The target is FabZ, a bacterial 3-hydroxyacyl-[acyl-carrier-protein] dehydratase of fatty acid synthesis. The site spans a helix near the start of its chain, the strands on either side and their adjoining loops.

Target sequence: MPGVLIVEAMAQTAGCLVVESLGKQSEGKLVYFMSIENARFRKPVVPGDQLIINVEKTRERGNVFKFDGKVYVEEVVVAEARFSAMIVDK

Starting binder, a 94-residue minibinder: MTIPMTYEDLEERRKEIYDRIKKEPELDKKYKETIKRIKEIIKKAKGVDIIKLLNKEEAIKAGLSKKDAKELSKLFNEYMNITVEVYIEIKKEQ

Predicted starting complex, target first:
């Protein structure tokens, strides 16, 4: 599996986390990712693998959020990245 | 947040996002142009994985100019934001 797909899956999960945590306050707003840091792939992901995508908010200040993303296969970290995102009006 | 997904689930998510993008002509054009420009830049860093090239130091070591490394990072953010925005819209409809 291309590493790009795994990185965007972590970002998509983080976006959904923000929308869920804001609930109705997310209406009329979008999640804008500003940066990806420390992206790393440790092991290839192959057909039949079950991924565990973990995204945790590590900081929230005003409308800016930071996340740590990790992907596991069989309890081993296979990919990781850090994200910065902003909540903005559409 | 922790989400289990199979390899195949992730491939289906990518297809669902792509199919949605294609239905919006202006978004589809932007998406394809962004990918095309990314591919042009990464060709200059022959044989190096794109994720490594997101680190400016690694991009320069791989033969990218400072300008190309900065543009690649900006383009990848644009690409990622397109897919995130589309995926959030899909999830809101479910």

The binder pairs its opening strand with the target strand running from Leu51 to Val55, and lays its first and fifth helices along the target helix. Every structure and change in binding described here is computed, and none is measured. Each design makes one mutation in the incumbent, the best binder so far.

In the binder's strand, Pro4 only grazes the target's Gln50, Leu51 and Ile52. Should we worry that Pro4Asn might wreck binding? No, the prediction leaves binding about where it was. Asparagine skims Leu51 and Ile52, so this side chain probably contributes little. The starting design remains the incumbent.

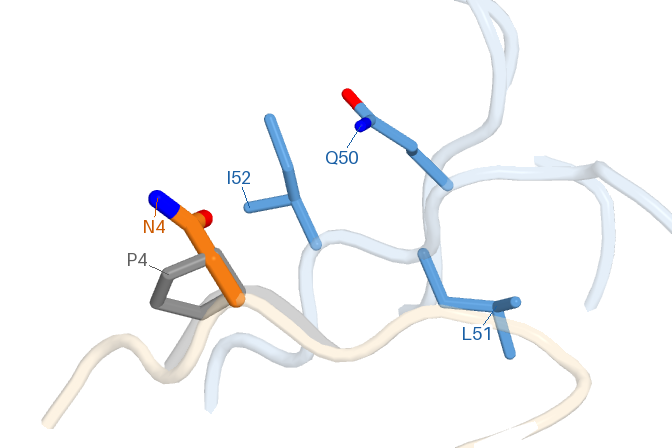
Pro4Asn beside target Gln50, Leu51 and Ile52, with the old side chain gray, the new one orange and target residues blue. Dashes in these pictures mark polar contacts in a single prediction; the discussion ignores those that don't recur across predictions.

The binder's Ile3 rests against target Thr13 and shares a backbone hydrogen bond with target Ile53. How would you describe the impact of Ile3Met? Negligible, by prediction. Methionine keeps both interactions, as suits an exchange of greasy side chains where the strand pairing belongs to the backbone. The mutation is not kept.

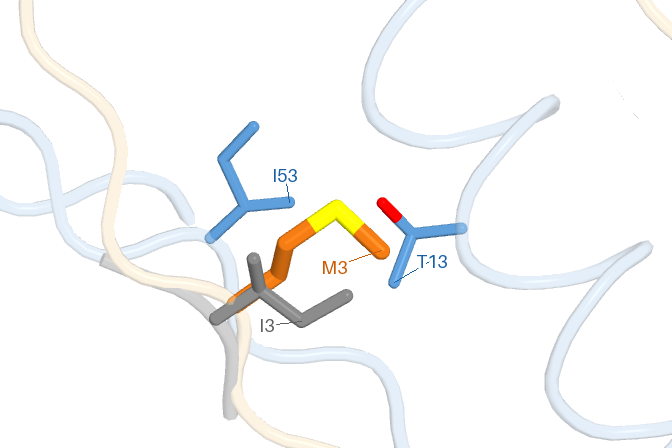
Ile3Met with target Thr13 and Ile53.

Is binding preserved when the binder's lightly engaged Pro4 becomes an aromatic residue, in Pro4Phe? Yes, predicted binding is essentially preserved. The ring settles against target Gln50 and Ile52, but this added contact, perhaps too exposed to matter, does not displace the incumbent.

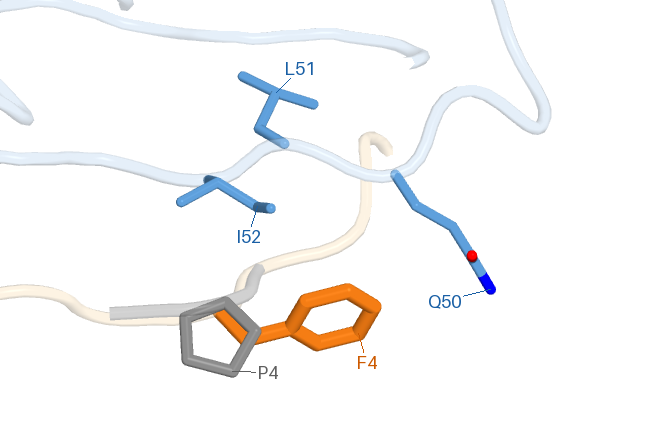
Pro4Phe with target Gln50, Leu51 and Ile52.

In the binder's first helix, Glu8 hydrogen-bonds to the backbone of target Gly48. Is Glu8Asp expected to keep, gain or lose binding? It is expected to keep it. The shorter aspartate makes no lasting contact with the target, which suggests the bond is worth little when water can take its place. Glu8 stays.

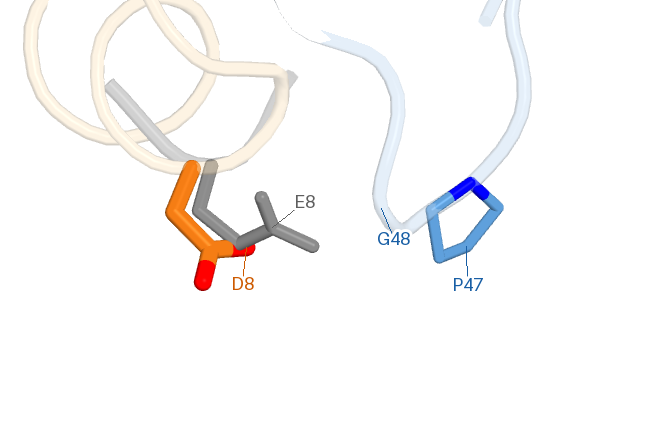
Glu8Asp with target Pro47 and Gly48.

Further along that helix, the binder's Arg14 lies against target Leu5. Does Arg14Asn compromise binding relative to the incumbent? No, it matches the incumbent in the prediction, and is set aside. Asparagine still reaches Leu5, so neither arginine's length nor its charge seems necessary.

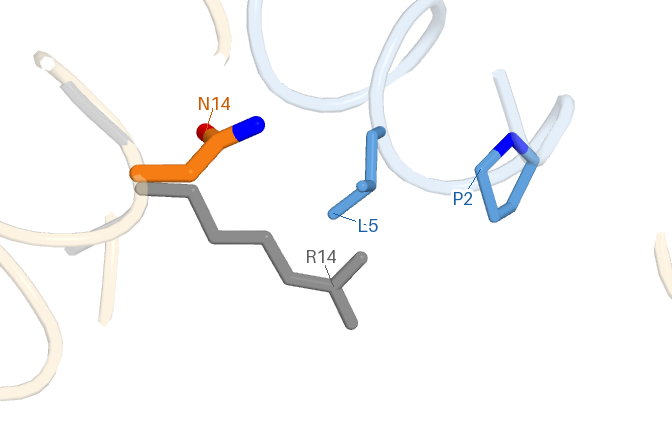
Arg14Asn with target Pro2 and Leu5.

Tyr7, also in the binder's first helix, nestles among target Met1, Val45, Val46 and Pro47 and makes a backbone hydrogen bond with target Asp49. Is there reason to fear that Tyr7Arg ruins binding? No, predicted binding hardly moves. Arginine only brushes target Leu5, Val45, Pro47 and Asp49, so the contacts do not explain the tolerance, though a positive charge near Asp49 may offer some compensation. The incumbent stands.

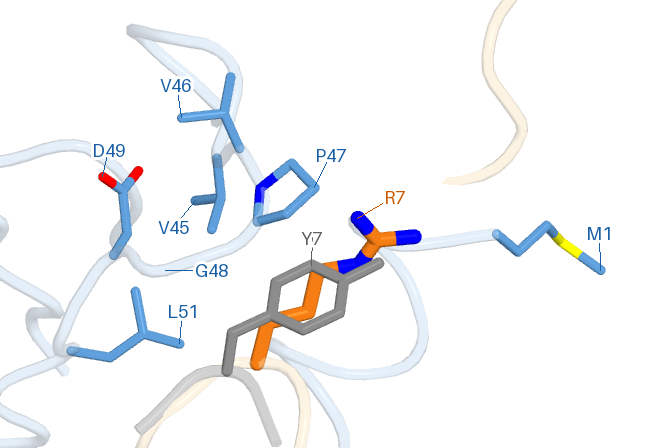
Tyr7Arg with target Met1, Leu51 and the loop from Val45 to Asp49.

In the binder's fifth helix, Tyr79 leans on target Glu8 and hydrogen-bonds to it. What is the impact of Tyr79Met on binding? Negative, according to the prediction. Methionine has no hydroxyl to offer and makes only glancing contact with target Val4 and Glu8. The binder's Ile51 and Phe76 also lose contact with Val4, and Phe76 with target Val7, so tyrosine may both satisfy the carboxylate and brace the hydrophobic cluster nearby. Tyr79 is retained.

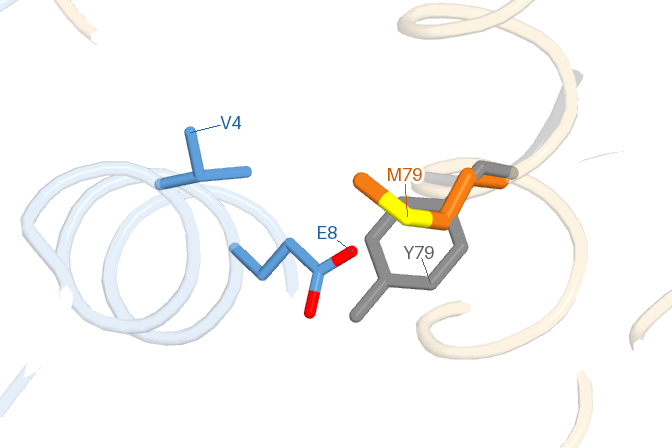
Tyr79Met with target Val4 and Glu8.

Near the end of that helix, the binder's Lys92 just reaches target Val19 and Ser26. Is binding preserved in Lys92Ser? Yes, the computed result is much the same. Serine has no persistent target contact, but there was apparently little to lose at this fringe. The incumbent is unchanged.

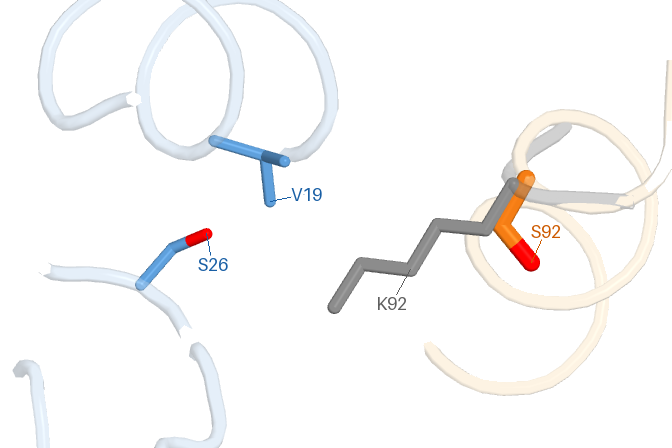
Lys92Ser with target Val19 and Ser26.

Glu11, in the binder's first helix, sits against target Met1. Should Glu11Asp keep, gain or lose binding? The prediction is that it keeps it. Aspartate retains the charge but scarcely reaches Met1, implying that this contact is a minor one. Glu11 stays.

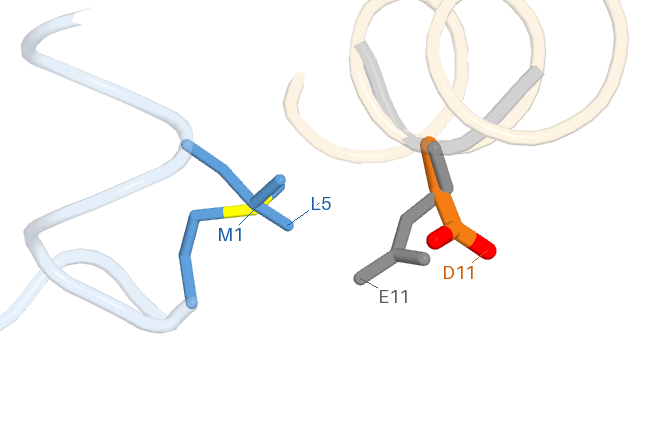
Glu11Asp with target Met1 and Leu5.

Ile17, later in the same binder helix, has only a faint contact with target Gln12. Does Ile17Thr compromise binding? No, the two designs are predicted to be about level. Threonine touches Gln12 just as lightly, so polarity seems to matter little here, and the mutation is dropped.

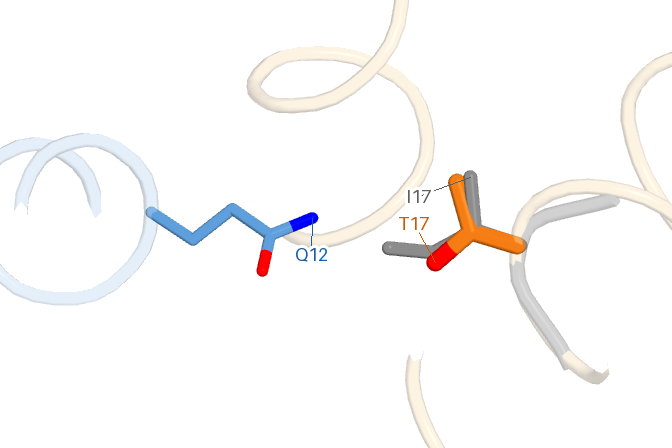
Ile17Thr with target Gln12.

The binder's Leu10, on its first helix, fits against target Met1 and Ala9. Should we be concerned about Leu10Gln? Yes, binding is predicted to worsen. Glutamine keeps both contacts and even adds a hydrogen bond to the backbone of target Leu5. The likely trouble is that burying a polar amide among nonpolar groups costs more than the bond repays. Leu10 is retained.

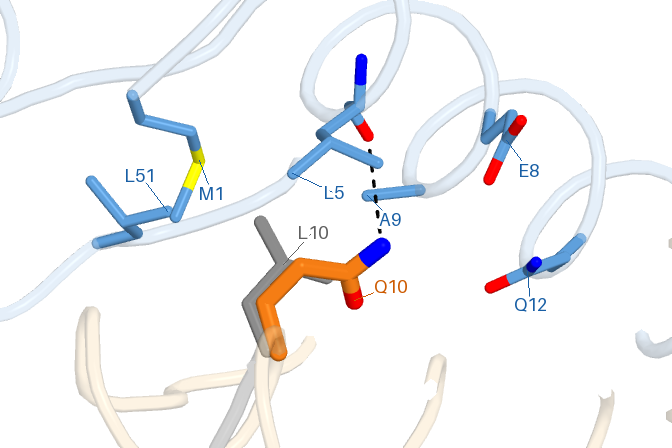
Leu10Gln with target Met1, Leu5, Glu8, Ala9, Gln12 and Leu51.

Val84, in the binder's fifth helix, contacts target Ala11, Gln12 and Phe33. How would you describe the impact of Val84Trp? Positive, the prediction says. Tryptophan gives up Ala11 but keeps Gln12 and Phe33, spreads over target Gly15, Cys16, Val19 and Val31, and hydrogen-bonds to the backbone of Val31. Glycine's lack of a side chain plausibly leaves a hollow between helix and strand that valine cannot fill, while the indole fills it and brings a hydrogen-bond donor. This design becomes the incumbent.

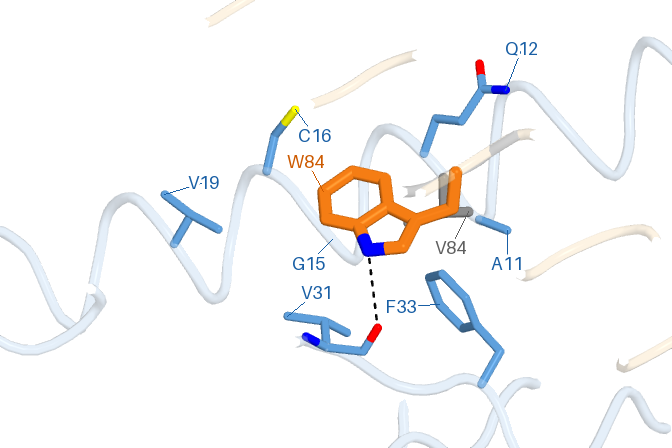
Val84Trp with target Ala11, Gln12, Gly15, Cys16, Val19, Val31 and Phe33.

With Trp84 in place, the binder's Tyr7 still engages target Met1 and the loop from Val45 to Asp49. Is binding preserved in Tyr7Glu? No, it is predicted to fall sharply. Glutamate touches only Met1, and the backbone bond to Asp49 disappears, as does the bond from binder Glu8 to target Gly48. Arginine was tolerated, albeit before Trp84, so losing the ring is unlikely to be the whole cause. A negative charge beside Asp49 and a nonpolar patch probably drives the loop away. The mutation is rejected.

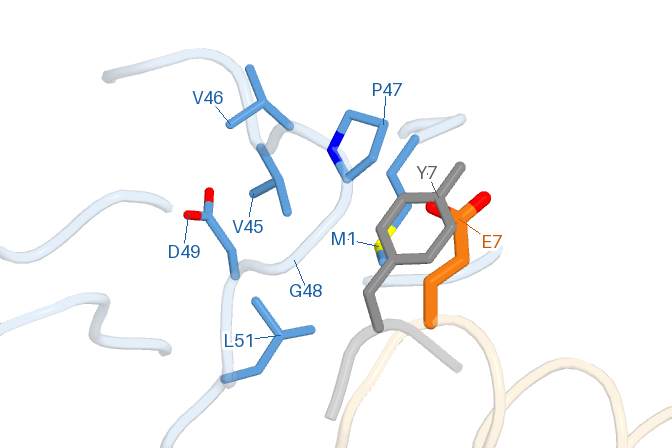
Tyr7Glu with target Met1, Leu51 and the loop from Val45 to Asp49.

Starting from the same binder tyrosine and its loop contacts, is Tyr7Phe expected to keep, gain or lose binding? It is expected to keep it. Phenylalanine reproduces the contacts with target Met1, Val45, Val46 and Pro47 and the backbone bond to Asp49, so the hydroxyl appears dispensable. The incumbent keeps Tyr7.

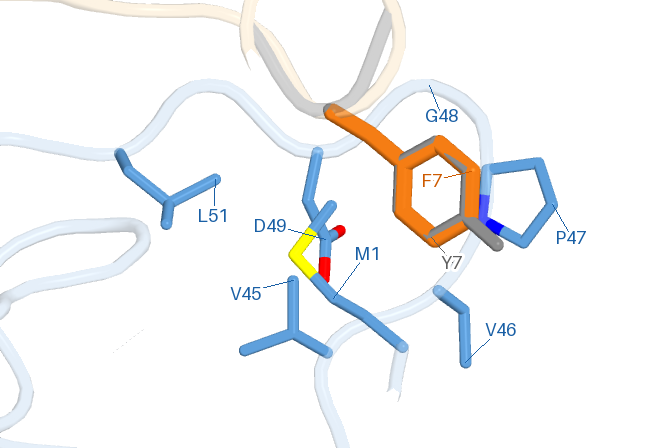
Tyr7Phe with target Met1, Leu51 and the loop from Val45 to Asp49.

The binder's Glu8 still bonds to the backbone of target Gly48. Does Glu8Tyr compromise binding relative to the incumbent? No, it is predicted to match it. Tyrosine merely skirts target Pro47 and Gly48, and, as with aspartate, the missing bond seems to cost little. The mutation is not adopted.

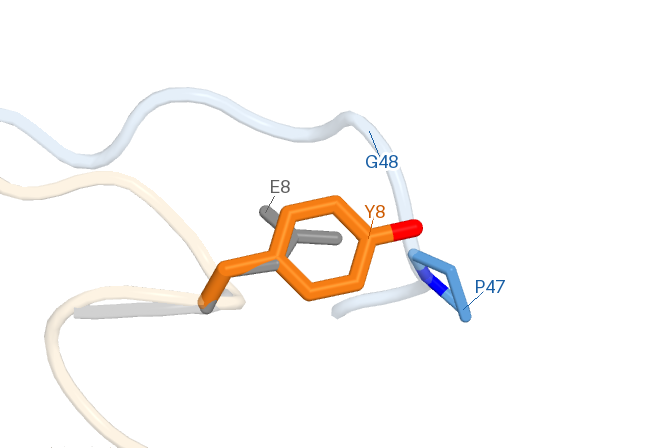
Glu8Tyr with target Pro47 and Gly48.

The binder's Pro4 remains in loose contact with target Gln50, Leu51 and Ile52. Might Pro4His wreck binding? No, it seems to leave predicted binding alone. Histidine lies against Ile52, but like asparagine and phenylalanine it brings no evident advantage at what looks like a permissive position. Pro4 stays.

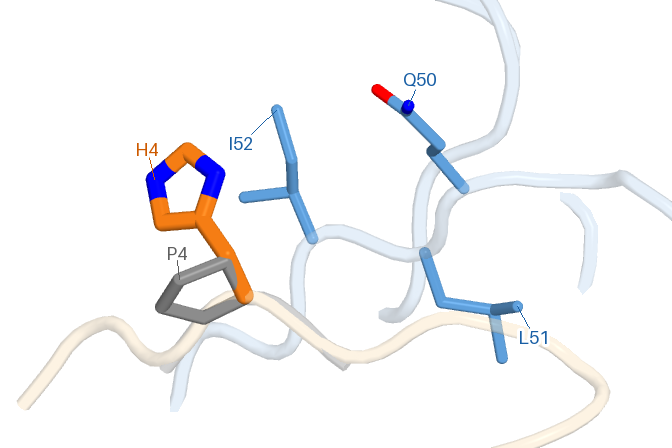
Pro4His with target Gln50, Leu51 and Ile52.

In the incumbent's fifth helix, Met80 contacts target Val7, Glu8 and Ile36. What impact does Met80Leu have on binding? A positive one, by prediction. Leucine rests on target Glu8 and Ala11, releasing Val7 and Ile36, while binder Thr83 gains contact with target Glu8. The contacts alone do not explain the gain, though a compact, less flexible side chain may fit better one turn from Trp84. This design becomes the incumbent.

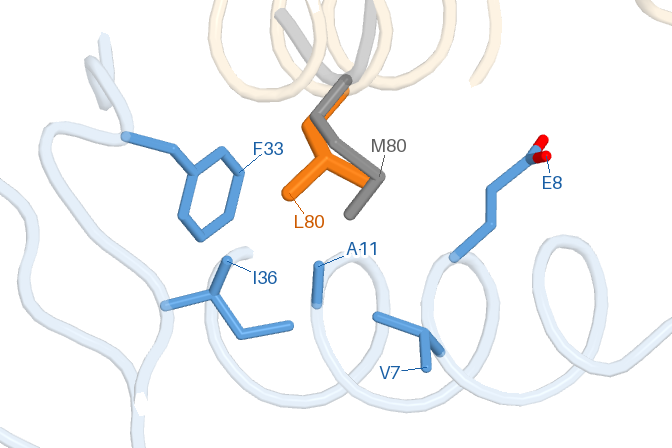
Met80Leu with target Val7, Glu8, Ala11, Phe33 and Ile36.

The best design overall carries Val84Trp and Met80Leu. It is predicted to bind better than the starting binder, and its interface is modelled with confidence.

Final binder: MTIPMTYEDLEERRKEIYDRIKKEPELDKKYKETIKRIKEIIKKAKGVDIIKLLNKEEAIKAGLSKKDAKELSKLFNEYLNITWEVYIEIKKEQ

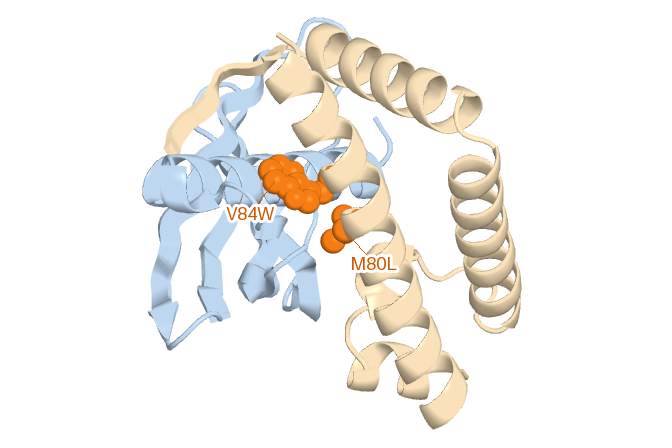
The whole final complex, with the target pale blue, the binder pale orange and the side chains that differ from the start as orange spheres.

Against this target, the predictions favor a well-fitted fifth helix. Binder position 84 suits a large aromatic that covers target Gly15 and donates a hydrogen bond to the backbone of target Val31. Alongside it, position 80 prefers leucine to methionine, and position 79 prefers tyrosine, bonded to target Glu8, to methionine. In the binder's first helix, the predictions favor a hydrophobic residue at position 10. Position 7 accepts tyrosine, phenylalanine or, in the starting background, arginine.

The modelled interface also rests on backbone pairing with target Leu51, Ile53 and Val55, on the binder's hydrophobic Ile51 and Phe76, and on its Asn77 and Asn81, which bond to the backbone of target Met34 and Phe33. Those side chains go untested. Binder positions 3, 4, 8, 11, 14, 17 and 92 tolerate the mutations tried without a predicted gain. The predictions argue against a polar side chain at position 10, losing the tyrosine at 79 and, most strongly, an acidic residue at position 7.